Researcher: The target is a deazaflavin-dependent oxidoreductase of the nitroreductase family, from a Chloroflexota bacterium, and the starting design is a 92-residue minibinder.

Target: MDEIGLSLAGDGRVALLTTSGSRTGQPRTTAVGFVEEPDGSILVAATDPEAAWARNLDADPACEVEIGGRRFEATADRLGSVDHARAVHELILRYGTPSEGLGRGPSFRLEPIGEND

Starting design: SKRILTKKQRELIEKGKEEVKKLIEKSAKEKGLTPAQIDNKQYIRDKIFGYMLEGDIELAKKFWEKVKKLYGFDDKPIEKFLDKFLDEMLNQ

Backbone model:
Amino acid sequence: MDEIGLSLAGDGRVALLTTSGSRTGQPRTTAVGFVEEPDGSILVAATDPEAAWARNLDADPACEVEIGGRRFEATADRLGSVDHARAVHELILRYGTPSEGLGRGPSFRLEPIGEND
Amino acid sequence: SKRILTKKQRELIEKGKEEVKKLIEKSAKEKGLTPAQIDNKQYIRDKIFGYMLEGDIELAKKFWEKVKKLYGFDDKPIEKFLDKFLDEMLNQ
Repeated sequence: MDEIGLSLAGDGRVALLTTSGSRTGQPRTTAVGFVEEPDGSILVAATDPEAAWARNLDADPACEVEIGGRRFEATADRLGSVDHARAVHELILRYGTPSEGLGRGPSFRLEPIGEND
Repeated sequence: SKRILTKKQRELIEKGKEEVKKLIEKSAKEKGLTPAQIDNKQYIRDKIFGYMLEGDIELAKKFWEKVKKLYGFDDKPIEKFLDKFLDEMLNQ
């Protein structure tokens, strides 16, 4: 994870998402925009249909999320078209006008299954 | 990697920050930006110009390139201004 991603995450601007590499099994951490739902689950979306973290979640939905000082284990559910459209809309409301890519990549709900500190 | 800034360089950076402030205000009116969207653009402005005022122009550029991709950030007038401004500052 690069210094800039860590700074953004420390300021609560992005989530740090750790997935298992689809080819290597090794942990891969990336910074992603997010929206938190009232139940504590997290919505994320890839701007690129071929984003590595999205492929990793399709192969193994177990992941870890860190937002600010809160860290937790989660399981990813790929969103169907209706929930996808809502997730993209919520991300736009938070982060601004989408590039043409935001709605083209997959989106996921990350549901907490436990917390790490 | 931090540079010692001249008085003129500090003034130029402050002028650039004020220009981005004006561009954010214009974008907010023209596109009807939400408070969260405005806050995010202000945050990005403050980080970039903060790094520059500390003399770390390279980190400011790297930060800008990262955030352009991370959020689907799509504000062409601000993007064009910052691309040009940071390149000019790197060549000072």

How does the binder sit?

Modeller: All structures and binding effects here are computed, not measured. The binder mainly uses its second and third helices. On helix 2, Q37 hydrogen-bonds to the backbone of target I92, while the preceding loop residue T34 does the same with target L93. Binder D39 and K47 form salt bridges with target R13 and D11, and binder Y43 lies between them.

On helix 3, L59 and F63 cover target I4, and K66 pairs with target D2. Binder L70 rests against target V14 and A31, and Y71, in the following loop, against target V14 and Y95.

Researcher: What happens with Y43→F and V67→I in the binder?

Modeller: The modelled interface deteriorates sharply. F43 still lies against target L8, D11 and R13, but without a hydroxyl it loses the hydrogen bond to D11. I67 adds contact with target L8. The missing bond is a plausible cause, though the mutations are not separated.

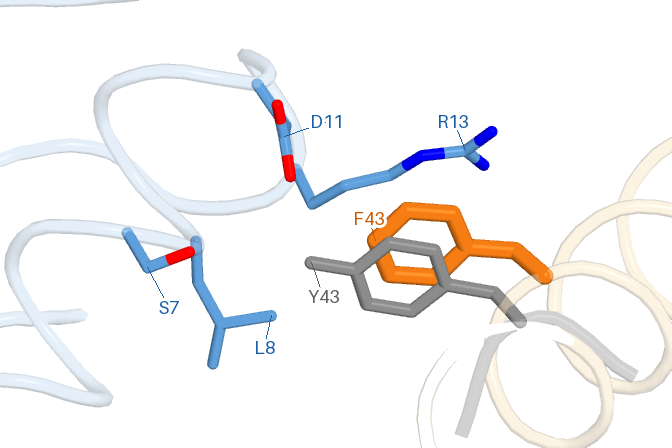
Y43→F beside target S7, L8, D11 and R13, with the old side chain gray, the new one orange and target residues blue. The close-ups each come from a single predicted structure, whose polar contacts are dashed; the text goes by what most predictions agree on, which may be fewer bonds.

Researcher: And Y43→L with K66→Q?

Modeller: The calculation strongly disfavors them, and the binder cannot be placed reliably. Leucine has neither the ring nor the hydroxyl of Y43, and neutral glutamine cannot form a salt bridge with target D2. Either loss could matter.

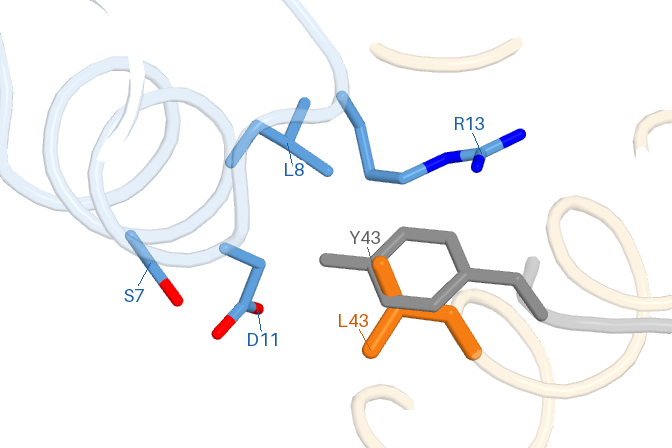
Y43→L near target S7, L8, D11 and R13.

Researcher: How about N40→L with L70→F?

Modeller: That pair is expected to hurt binding. Binder N40 only grazes target R13 and Y95, whereas L40 settles against Y95. However, F70 gives up leucine's contacts with target V14 and A31 and finds no lasting replacement. The ring may fit that spot poorly.

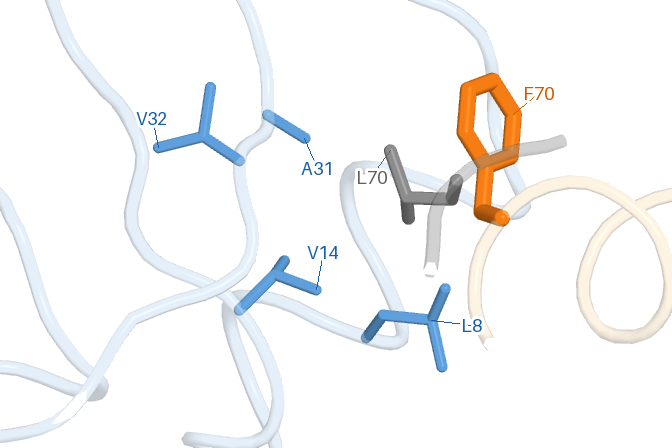
L70→F with target L8, V14, A31 and V32.

Researcher: What does D39→R do alone?

Modeller: It is expected to hurt badly, and no dependable arrangement of the complex emerges. Binder D39 pairs with target R13, so arginine presumably replaces an attraction with repulsion between positive charges.

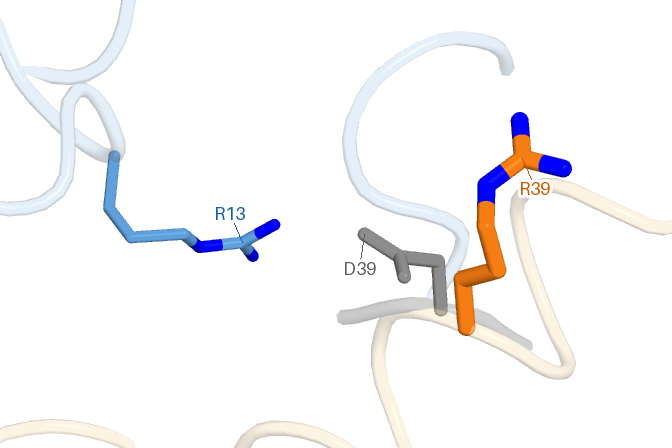
D39→R and target R13.

Researcher: And F63→R?

Modeller: The modelled interface deteriorates greatly, leaving the binder's position uncertain. Its F63 covers target I4 and L8, both hydrophobic. A charged group is probably costly to bury there, since it gives up water without gaining a partner.

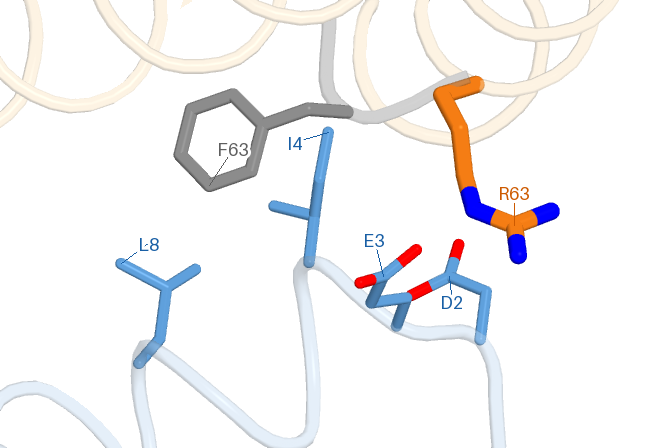
F63→R near target D2, E3, I4 and L8.

Researcher: What about Y43→R with K66→Y?

Modeller: This variant is heavily disfavored by the calculation, with no trustworthy placement. Arginine could in principle pair with target D11, but it also brings positive charge near target R13. Tyrosine meanwhile removes the charge facing target D2. The effects cannot be told apart.

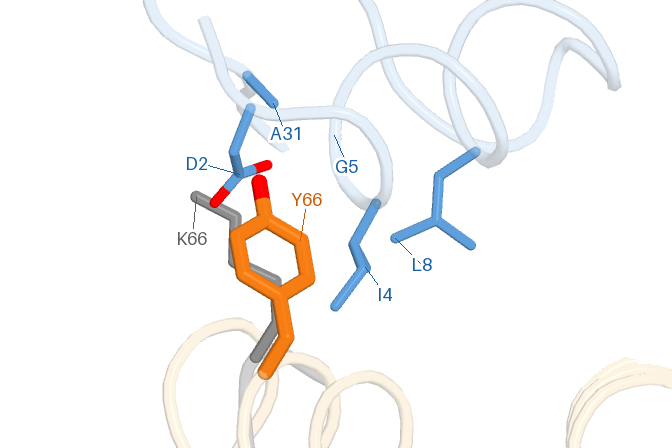
K66→Y among target D2, I4, G5, L8 and A31.

Researcher: How do N40→E and Y51→F fare?

Modeller: The modelled interface improves, and both mutations carry forward into the best design so far. Where asparagine makes only glancing contact, binder E40 forms salt bridges with target R13 and R94. Binder F51 loses tyrosine's faint contact with target S7. An acid between two arginines is the likelier source of the gain, although it is not tested alone.

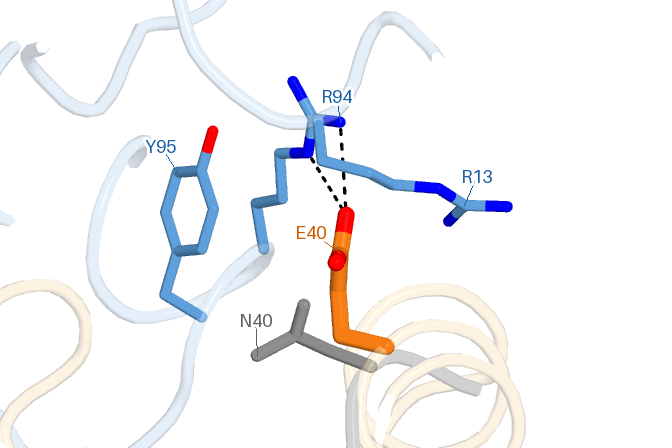
N40→E with target R13, R94 and Y95.

Researcher: On that design, what do A36→E and Q37→V do?

Modeller: The calculation disfavors them. Binder A36 sits against target R94, but E36 hardly reaches it despite the opposite charge. V37 cannot make glutamine's hydrogen bond to the backbone of target I92, and keeps little of its contact with L93 and G96. Both losses may contribute.

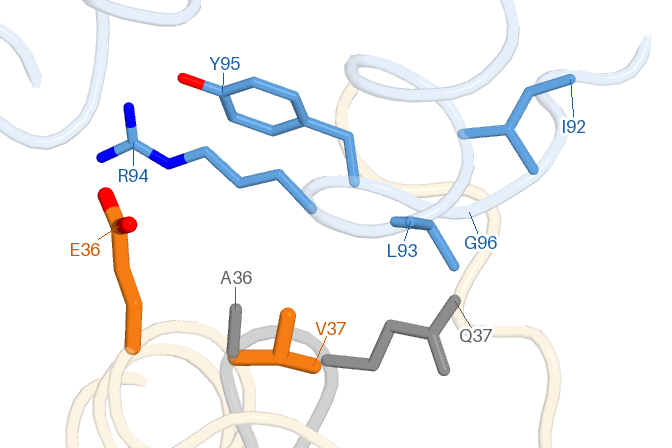
Q37→V and A36→E along target I92, L93, R94, Y95 and G96.

Researcher: And E40→Q with K66→Y?

Modeller: They are expected to hurt. Binder Q40 hydrogen-bonds to target R13 and touches Y95, but the salt bridges to R13 and R94 are gone. Binder Y66 spreads over target D2, I4, G5 and L8 while losing the salt bridge to D2. Broader contact apparently fails to repay the lost charge pairs.

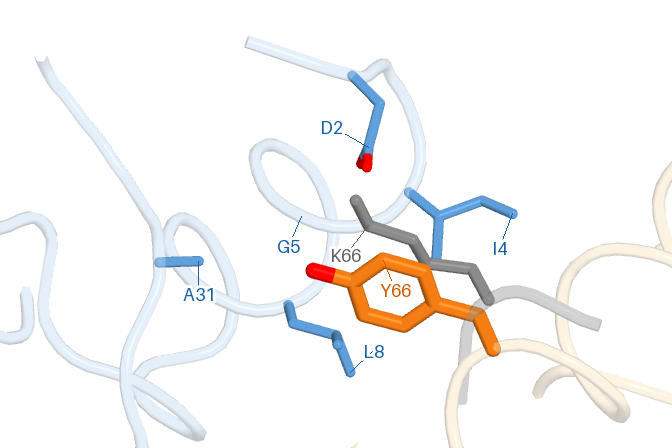
K66→Y beside target D2, I4, G5, L8 and A31.

Researcher: What about L70→N with G72→V?

Modeller: The modelled interface deteriorates severely, and the binder has no well-defined position. In the best design so far, L70 only brushes target L8 and A31, and G72 only brushes target T97 and P98, so these contacts explain little. A polar side chain near hydrophobic ones, or a branched residue stiffening the loop, might be responsible.

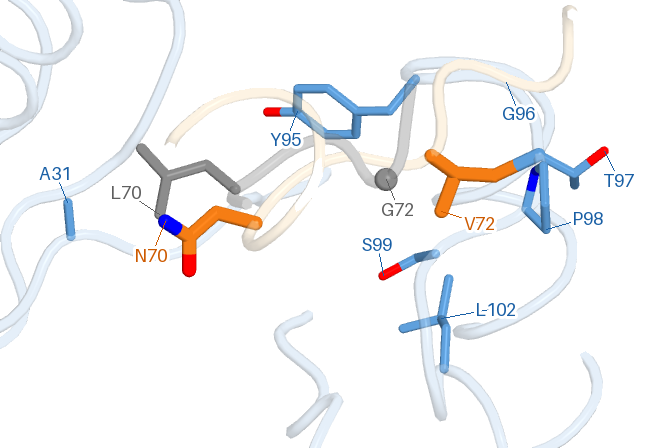
G72→V and L70→N near target A31, Y95, G96, T97, P98, S99 and L102.

Researcher: How does Q37→K with K66→E come out?

Modeller: The calculation is strongly against it and yields no reliable complex. Lysine replaces the binder amide that bonds to the backbone of target I92, and glutamate puts a negative charge opposite target D2. Repulsion is plausible, but neither mutation can take the blame alone.

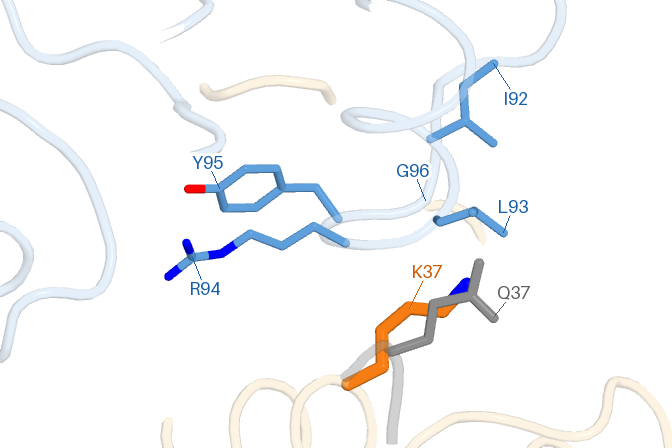
Q37→K near target I92, L93, R94, Y95 and G96.

Researcher: What does Y71→A do?

Modeller: It is expected to hurt a great deal, and the binder's placement becomes doubtful. Its Y71 ring rests against target Y95, and alanine is probably too short to reach. With only glycine at position 72, the loop seems left with nothing to cover that surface.

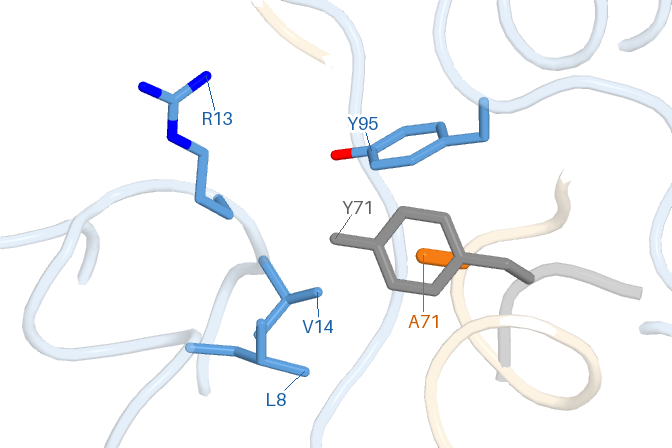
Y71→A with target L8, R13, V14 and Y95.

Researcher: And A36→Y with G72→N?

Modeller: The modelled interface deteriorates steeply. Binder Y36 keeps the contact with target R94, and N72 gains hydrogen bonds to the backbone of target T97, P98 and S99. Yet binder T34 and Q37 lose their bonds to the backbone of target L93 and I92. The binder may shift, making new bonds at the expense of more useful ones.

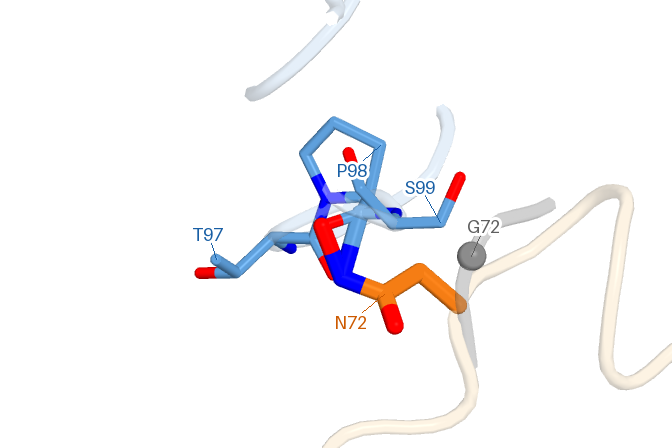
G72→N beside target T97, P98 and S99.

Researcher: What about G72→L alone?

Modeller: The calculation favors it, and it joins the best design so far. Glycine has no side chain, whereas L72 nestles against target L8, V14 and Y95. The binder's neighboring residues adjust: Y71 leaves target Y95 for T47 and T97, L70 meets target A31, and V67 loses contact with target L8. Leucine probably helps by covering that hydrophobic patch.

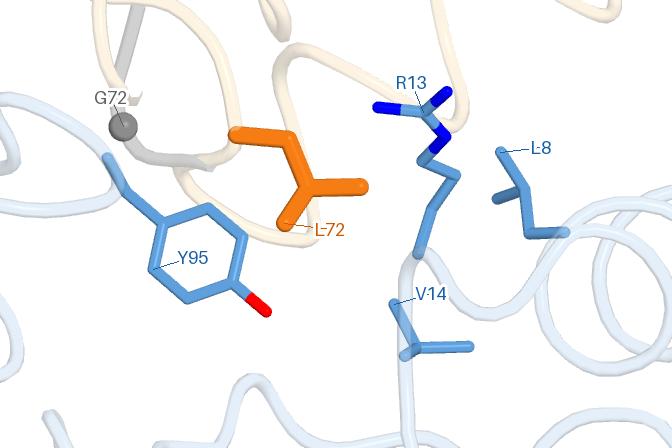
G72→L with target L8, R13, V14 and Y95, the old binder laid onto the new pose.

Researcher: With that in place, how do Q37→E and L70→F fare?

Modeller: They are expected to hurt substantially. Binder E37 still touches target G96, but loses the contact with L93 and the bond to the backbone of I92. Unlike glutamine, charged glutamate cannot donate a hydrogen bond to a carbonyl. Binder F70 meets target V32 instead of A31, and Y71 returns to target Y95. Either mutation could drive the decline.

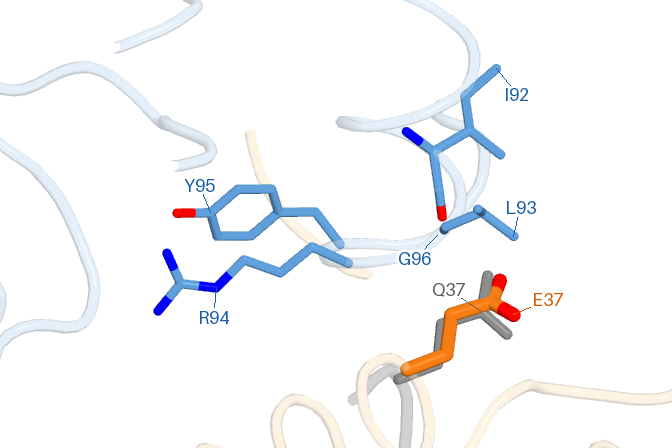
Q37→E along target I92, L93, R94, Y95 and G96.

Researcher: And E40→N with K66→Y?

Modeller: The modelled interface deteriorates. Binder N40 keeps contact with target Y95 but has no charge to pair with R13 and R94. Binder Y66 again trades its salt bridge for contact across target D2, I4, G5 and L8. This echoes the Q40 variant and suggests that charge matters at one or both positions.

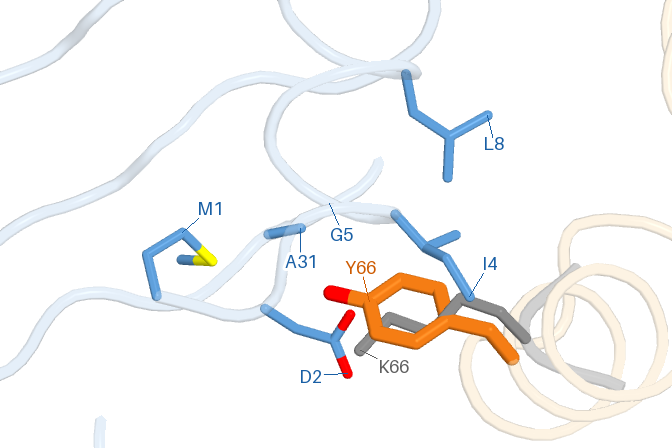
K66→Y near target M1, D2, I4, G5, L8 and A31.

Researcher: What happens with F51→Y and Y71→G?

Modeller: The pair is expected to help, and both mutations are kept. Binder Y51 restores the original faint contact with target S7. G71 gives up tyrosine's contacts with target T47 and T97, including a backbone hydrogen bond, and only skims P98. Binder D74 now bonds to the backbone of T97 instead.

Unlike in the alanine variant, L72 already covers target Y95, which may make the ring dispensable. Glycine's flexibility could then let the loop settle, though its effect is not isolated from that of Y51.

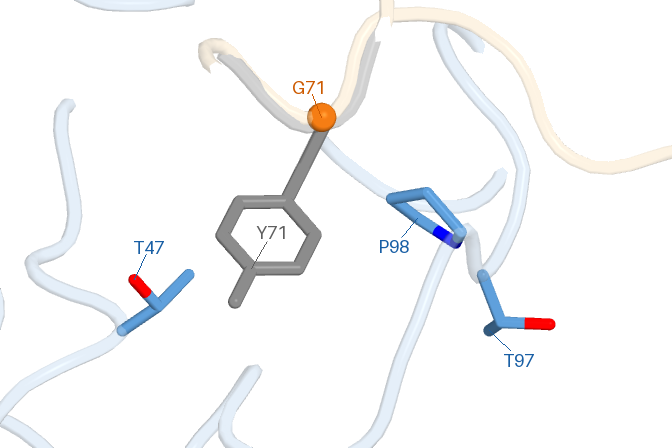
Y71→G beside target T47, T97 and P98.

Researcher: Which design is best overall?

Modeller: That one, with a confidently modelled interface that is greatly favored over the start. Position 51 is tyrosine again, so the net mutations are N40→E, Y71→G and G72→L.

Final design: SKRILTKKQRELIEKGKEEVKKLIEKSAKEKGLTPAQIDEKQYIRDKIFGYMLEGDIELAKKFWEKVKKLGLFDDKPIEKFLDKFLDEMLNQ

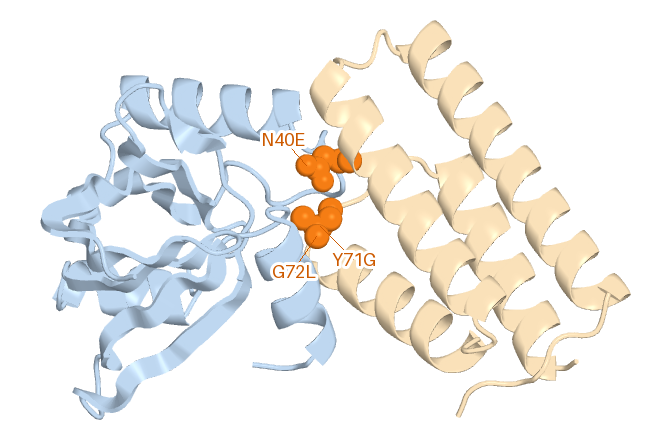
The final complex, with the target pale blue, the binder pale orange and side chains that differ from the start as orange spheres.

Researcher: So what does this target want from a binder?

Modeller: The predictions favor hydrophobic cover with matched charges around it. Binder L59 and F63 cover target I4, with F63 also reaching L8. Binder L70 meets target A31, and L72 covers target L8, V14 and Y95. Acids at binder positions 39 and 40 face target R13, with E40 also reaching R94, while K47 and K66 pair with target D11 and D2.

The favored designs also keep binder Y43 bonded to target D11, and T34 and Q37 bonded to the target backbone, with a small A36 against target R94. The evidence at positions 36, 37, 43, 66 and 70 comes only from paired mutations, and 34, 47 and 59 are never varied.

The calculations argue against arginine at binder position 39 or 63, against trading salt bridges for broader contact, and against new hydrogen bonds that cost those of T34 and Q37. They favor shrinking binder Y71 only where another side chain, here L72, covers target Y95.